# Side-chain substitutions in a minibinder against a DUF695 domain

An arginine on a β-strand, accompanied by a second arginine, a leucine and a phenylalanine, marks the site studied here on a DUF695 domain-containing protein from Cytophagales. Loops rich in acidic residues border these strands. Nothing has been tested at the bench: all structures and effects on binding are computed predictions.

Target sequence: MWIASKNGFISIVQHRDMPDQVLLRARVKKDLESLFPSEEIIATPEADYGFRVFVSKEKAVEIISKQVMDIDYPNFKNAIAKIPNQRDKLDAYHDIWGVMWNYAKNQ

Starting binder: GKSSGSSKLLKNVSAESAEVDPDGKYADVVFRYEEDGETKRIEAKVPAKDAKKLLVDDAKAVSSDPNSLLYQYLYAYIDAGAYKRLN

In silico complex, binder last:
Amino acid sequence: MWIASKNGFISIVQHRDMPDQVLLRARVKKDLESLFPSEEIIATPEADYGFRVFVSKEKAVEIISKQVMDIDYPNFKNAIAKIPNQRDKLDAYHDIWGVMWNYAKNQ
Amino acid sequence: GKSSGSSKLLKNVSAESAEVDPDGKYADVVFRYEEDGETKRIEAKVPAKDAKKLLVDDAKAVSSDPNSLLYQYLYAYIDAGAYKRLN
């Protein structure tokens, strides 16, 4: 699962060996630091996702639920534009929007 | 005896050595572990401060606990494909 939020862009995948755990993966450390201020953020500097946190599915549900409850904007990109340490993602978010628009237009 | 269904878990994980780069930012860490009854080693580029946390004063530190720091670091580098296999 991919999540784009005011806190950043996160990839979530199943832990291969621990069925009750997921890995939350980010390209930049700041996207995990706001969600995990005291957890170990593991740096993998040569990978496409440079940062990882191990978290239980139960905890991940709590975090995601809070992110939903914290939505206070009618337009996501306008909200991102107002967050200095996140606005560098605006072009990337617009490209995602455009790819999905083209996919839907060609149905 | 034979273990049923859990042979995929990493066992006896240790950080054998760390070689810090000349600028002090990263270290080449050698992890030793067991998988499917075989001893394996990988080398991964780890931030130097993180490498220090993985190396304990007694060189006998070994973990098979998937929630341990050693296991999580090894898993993260394997998952990322960010390593060299040594044997």

The 87-residue binder meets the site mainly through its second helix. Each round modifies the running best and is compared with it. Substitutions always refer to the binder.

## 1. A76P

A76P is predicted to destabilize the complex severely. Binder A76 lies in helix 2 against target I42, whereas the proline variant has no reliable docking arrangement. Proline lacks a backbone amide hydrogen and probably distorts the helix. The starting design stays in place.

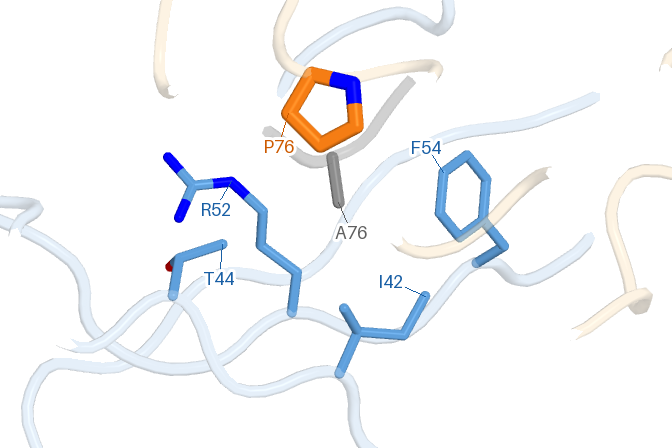
A76P overlaid on the earlier pose near target I42, T44, R52 and F54, with the old side chain gray, the new one orange and target residues blue. Here and below, any dashes link polar atoms that lie close in one sampled model; some don't hold up in repeat predictions, and the text doesn't count them.

## 2. A76K/D79E/A80S

The combination A76K/D79E/A80S scores far below the starting design and is discarded. In the original helix 2, A76 touches target I42, A80 touches target T44, and D79 rests on target L23 while forming salt bridges with R25 and R52. The variant cannot be placed with confidence, and this round alone does not show which substitution is responsible.

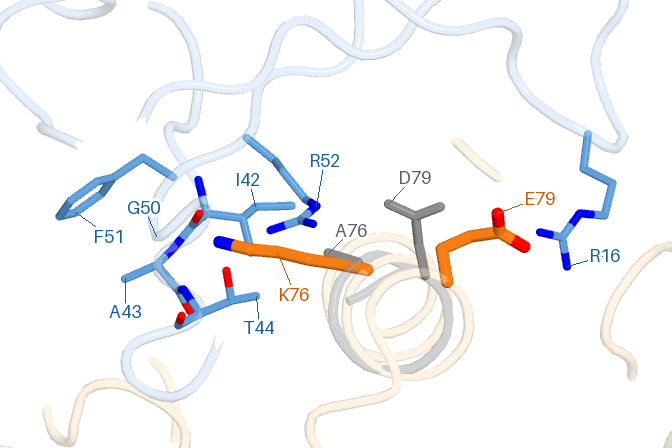
A76K and D79E overlaid on the earlier pose, with target R16, I42, T44 and R52.

## 3. A76R

A76R brings a large predicted loss and is not kept. The alanine's contact with target I42 gives way to an uncertain pose. Arginine suits helices well, so the likelier problem is a long, charged side chain in a space suited to a methyl group.

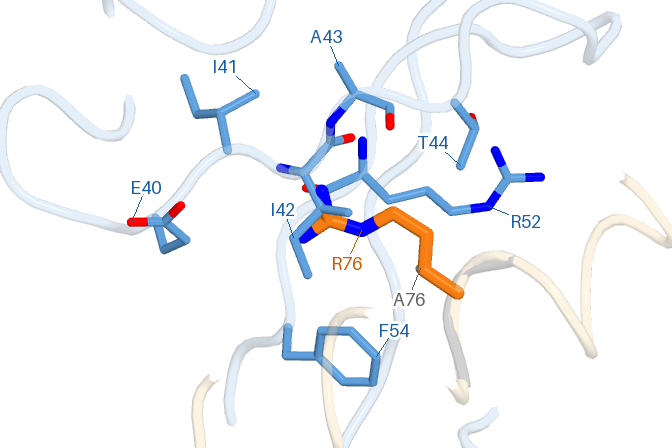
A76R overlaid on the earlier pose, with target E40, I42, R52 and F54.

## 4. Y77R

With Y77R, the modelled interface deteriorates sharply. Binder Y77, on helix 2, hydrogen-bonds to the backbone of target A43 and lies against T44 and P45. The arginine variant finds no convincing pose, suggesting that a flexible hydrogen-bond donor cannot replace the ring. Tyrosine stays.

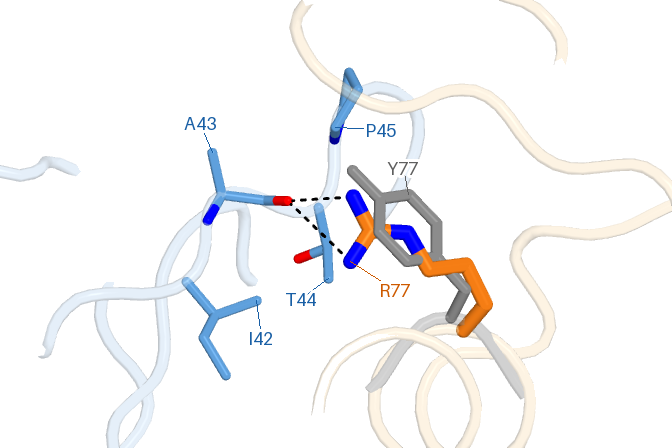
Y77R beside target I42, A43, T44 and P45.

## 5. Y77K

Y77K is also predicted to be highly damaging and is dropped. No dependable pose remains in which to trace the former contacts with target A43, T44 and P45. Like arginine, lysine offers charge and flexibility where this loop seems to prefer a flat surface with a fixed polar tip.

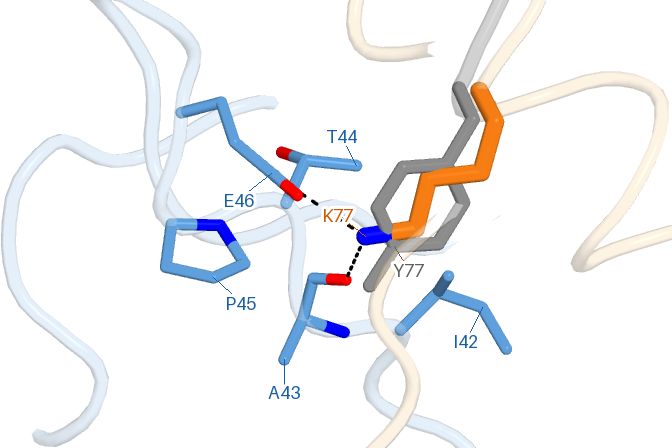
Y77K beside target A43, T44, P45 and E46.

## 6. A76Y

A76Y scores far below the running best and is set aside. Tyrosine could in principle cover more of target I42 than alanine does, yet the binder no longer docks with confidence. Because this side chain is uncharged, the result points to limited room.

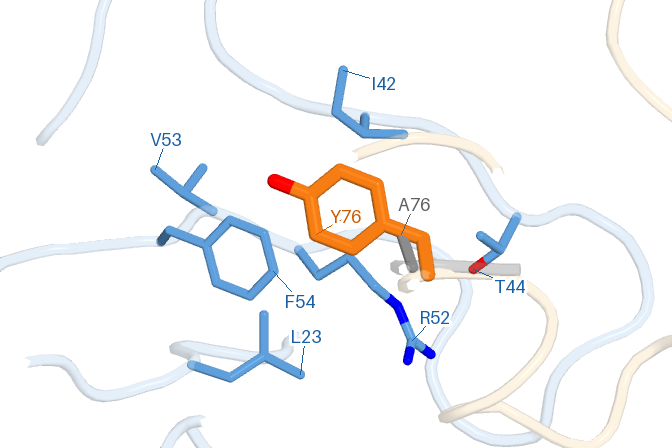
A76Y beside target L23, I42, R52 and F54.

## 7. A76K

On its own, A76K is predicted to destabilize the complex greatly. The pose that held alanine against target I42 again becomes unreliable, probably through crowding. This substitution is therefore sufficient to account for round 2, which says little about D79E or A80S. The starting design remains the running best.

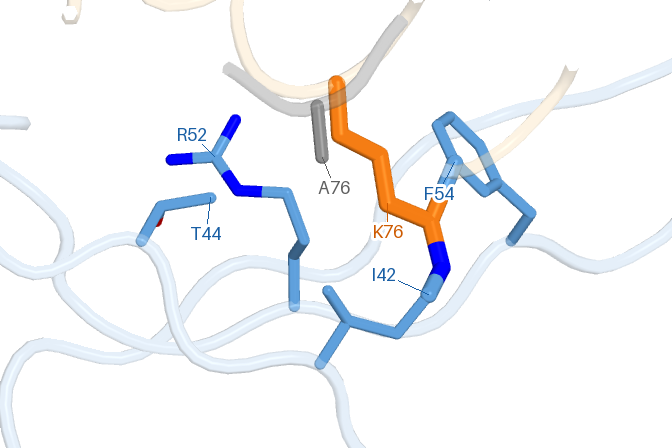
A76K beside target I42, T44, R52 and F54.

## 8. L69I

The modelled interface improves with L69I. Binder L69, in helix 2, has no persistent contact with the target, while isoleucine packs against target E40. Moving the branch closer to the backbone may present a better surface to the glutamate's aliphatic stem. This variant becomes the running best.

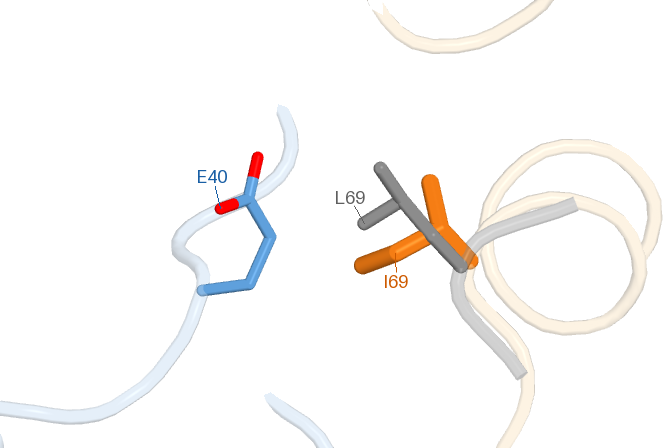
L69I beside target E40.

## 9. K8D/Y75K/Y77L

K8D/Y75K/Y77L gives a large predicted loss and is not carried forward. Binder K8, in a loop, only grazes target R16 and D17. Y75, in helix 2, nestles among target H15, R16, L23 and F54 and hydrogen-bonds to the R16 backbone, while Y77 engages target A43 and T44. The variant has no trustworthy pose. Removing both rings is a plausible cause, although the individual effects cannot be separated.

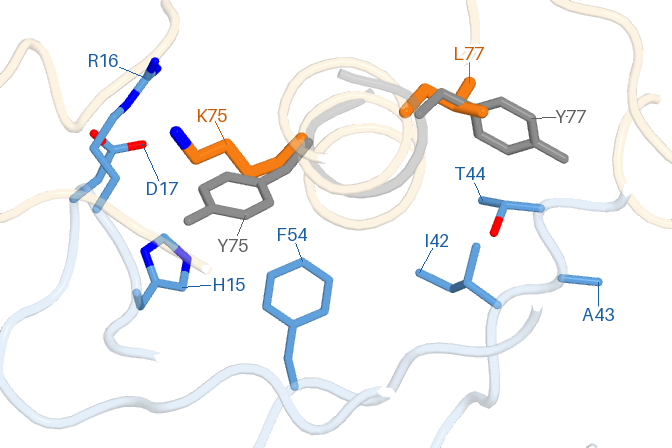
Y75K and Y77L overlaid on the earlier pose, with target H15, R16, A43, T44 and F54.

## 10. D79E

D79E is predicted to be tolerated, with no clear benefit. Glutamate preserves the aspartate's packing on target L23 and its salt bridges with R25 and R52, presumably because the flexible arginines accommodate either length. Binder Y75 loses touch with target L23, while binder P47 and A82 reach target A43 and E46, respectively. The running best retains aspartate.

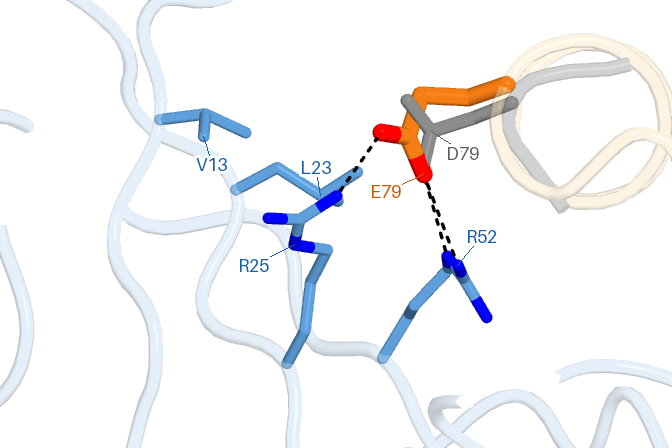
D79E beside target V13, L23, R25 and R52.

## 11. Y77M

Y77M scores below the running best and is not adopted. Methionine still lies against target T44 but lacks the hydrogen bond to the A43 backbone, and binder Y73 no longer packs on target E40. New contacts from binder K45, P47 and A82 do not compensate. Unlike arginine and lysine, methionine preserves a pose, suggesting that nonpolar packing does part of the tyrosine's job.

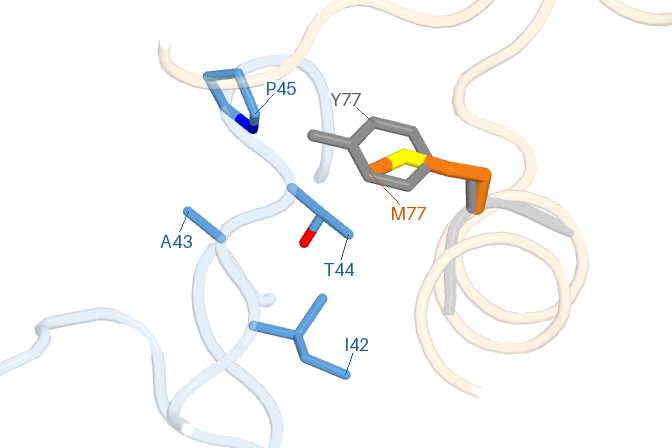
Y77M beside target I42, A43, T44 and P45.

## 12. L9R/I69K/Q72M

L9R/I69K/Q72M leaves predicted binding about the same. Binder loop position 9 still touches target D17, and M72 in helix 2 rests on target F54 as glutamine did. K69 replaces packing on target E40 with a salt bridge, and binder D50 no longer sits near that like charge. The favorable-looking electrostatics yield no net advantage, though opposing effects could be hidden in the combination. None of these substitutions is kept.

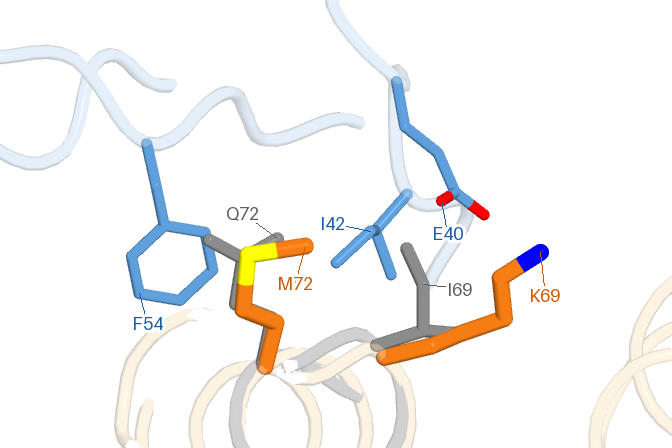
Q72M and I69K beside target E40, I42 and F54.

## 13. P66L

P66L is predicted to stabilize the complex. In the loop before helix 2, proline touches target M18, whereas leucine reaches both M18 and Q21. Its longer nonpolar side chain plausibly suits the methionine.

Nearby contacts also rearrange. Binder L9 meets target M18, and binder Y75 packs on and hydrogen-bonds to target D17, giving up its bond to the R16 backbone. Binder N67 and Y71 lose their hydrogen bonds to target Q21 and D17, respectively. The running best now carries P66L/L69I.

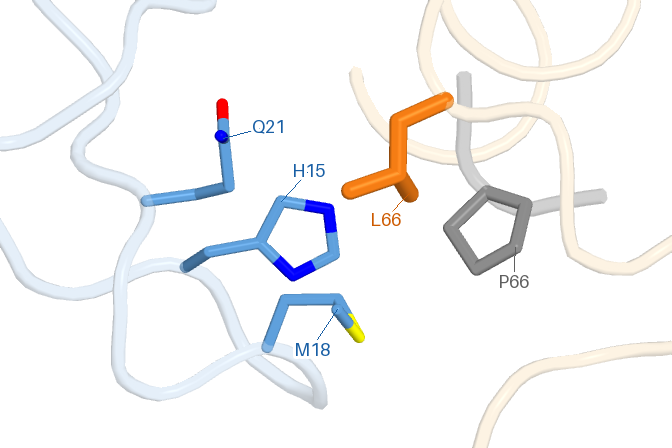
P66L beside target H15, M18 and Q21.

## 14. L9P/L66P/D79E

With L9P/L66P/D79E, the modelled interface deteriorates, and the running best is unchanged. Binder position 9 leaves target M18 and only brushes D17. P66 keeps contact with target M18 but not Q21, and binder Y75 disengages from target D17, although binder N67 regains its bond to Q21. E79 retains the aspartate's contacts. Since D79E was neutral earlier, reversal of P66L is a reasonable but unproven explanation.

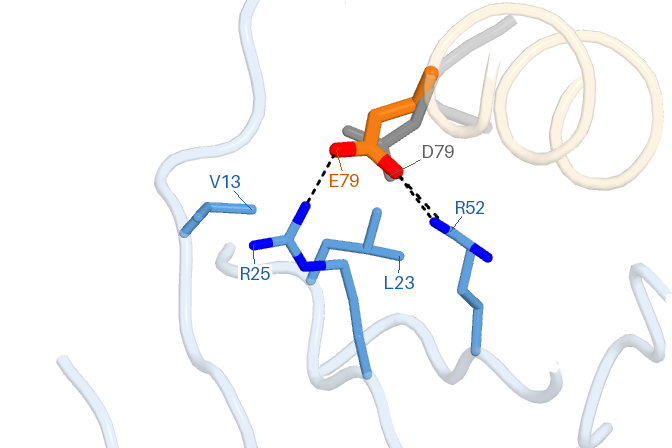
D79E beside target V13, L23, R25 and R52.

## 15. Y73V

A large predicted loss follows Y73V, which is rejected. Binder Y73, in helix 2, hydrogen-bonds to target E40 and packs on E40 and I42, but valine reaches only I42. The salt bridge from binder K53 to target E40 also disappears, as does the contact of binder L66 with target Q21. Added contacts with target A43, E46 and A47 do not make up the difference. The tyrosine's reach and hydroxyl probably both matter, and valine is also less suited to a helix.

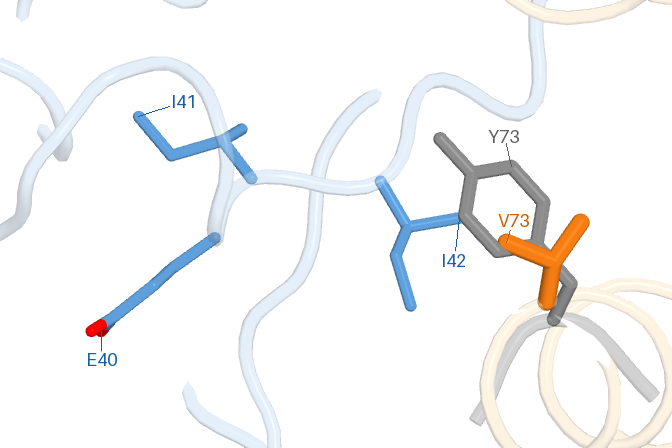
Y73V beside target E40, I41 and I42.

## 16. L9P/A15V/D23S

L9P/A15V/D23S is predicted to be advantageous and becomes the running best. Binder position 9 again trades packing on target M18 for a glancing contact with D17. Binder positions 15, in strand 1, and 23, in a loop, have no lasting target contact before or after. Binder K45 gains a salt bridge with target E46, and binder N67 bonds to target Q21 as L66 releases it. The direct contacts of the substituted residues do not explain the gain, and no single substitution can be credited.

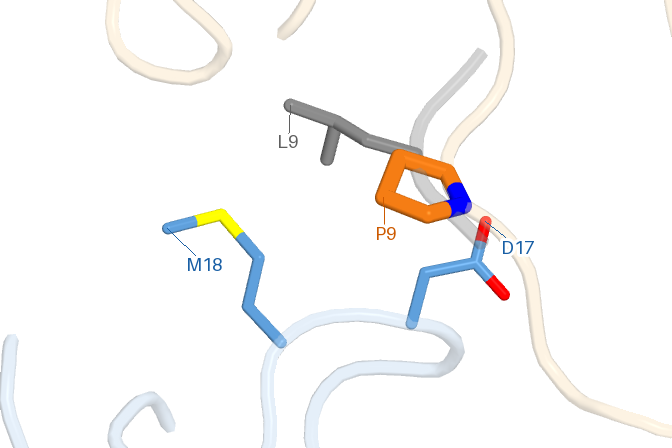
L9P beside target D17 and M18.

## What the target wants from a binder

The best design overall carries L9P/A15V/D23S/P66L/L69I. It scores far above the starting design, and its interface is predicted with confidence.

Final binder: GKSSGSSKPLKNVSVESAEVDPSGKYADVVFRYEEDGETKRIEAKVPAKDAKKLLVDDAKAVSSDLNSILYQYLYAYIDAGAYKRLN

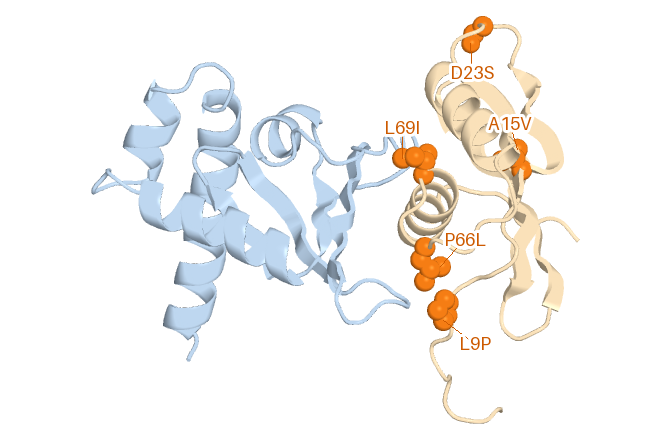
The final complex, with the target pale blue, the binder pale orange and side chains that differ from the start as orange spheres.

The predictions favor a helix that presents a small residue amid tyrosines. Binder A76 fits against target I42, R52 and F54 in the final model. Binder Y73 engages target E40 and I42, and binder Y77 engages the A43 backbone and T44, each combining packing with a hydrogen bond. Binder Y75 covers target H15, R16, D17 and F54, though it is never tested alone. At binder position 79, either aspartate or glutamate pairs with target R25 and R52.

Around this core, the models prefer leucine to proline at binder position 66, against target M18, and isoleucine to leucine at position 69, against target E40. They disfavor proline or bulky side chains at position 76, valine at 73, and methionine or, more strongly, arginine or lysine at 77.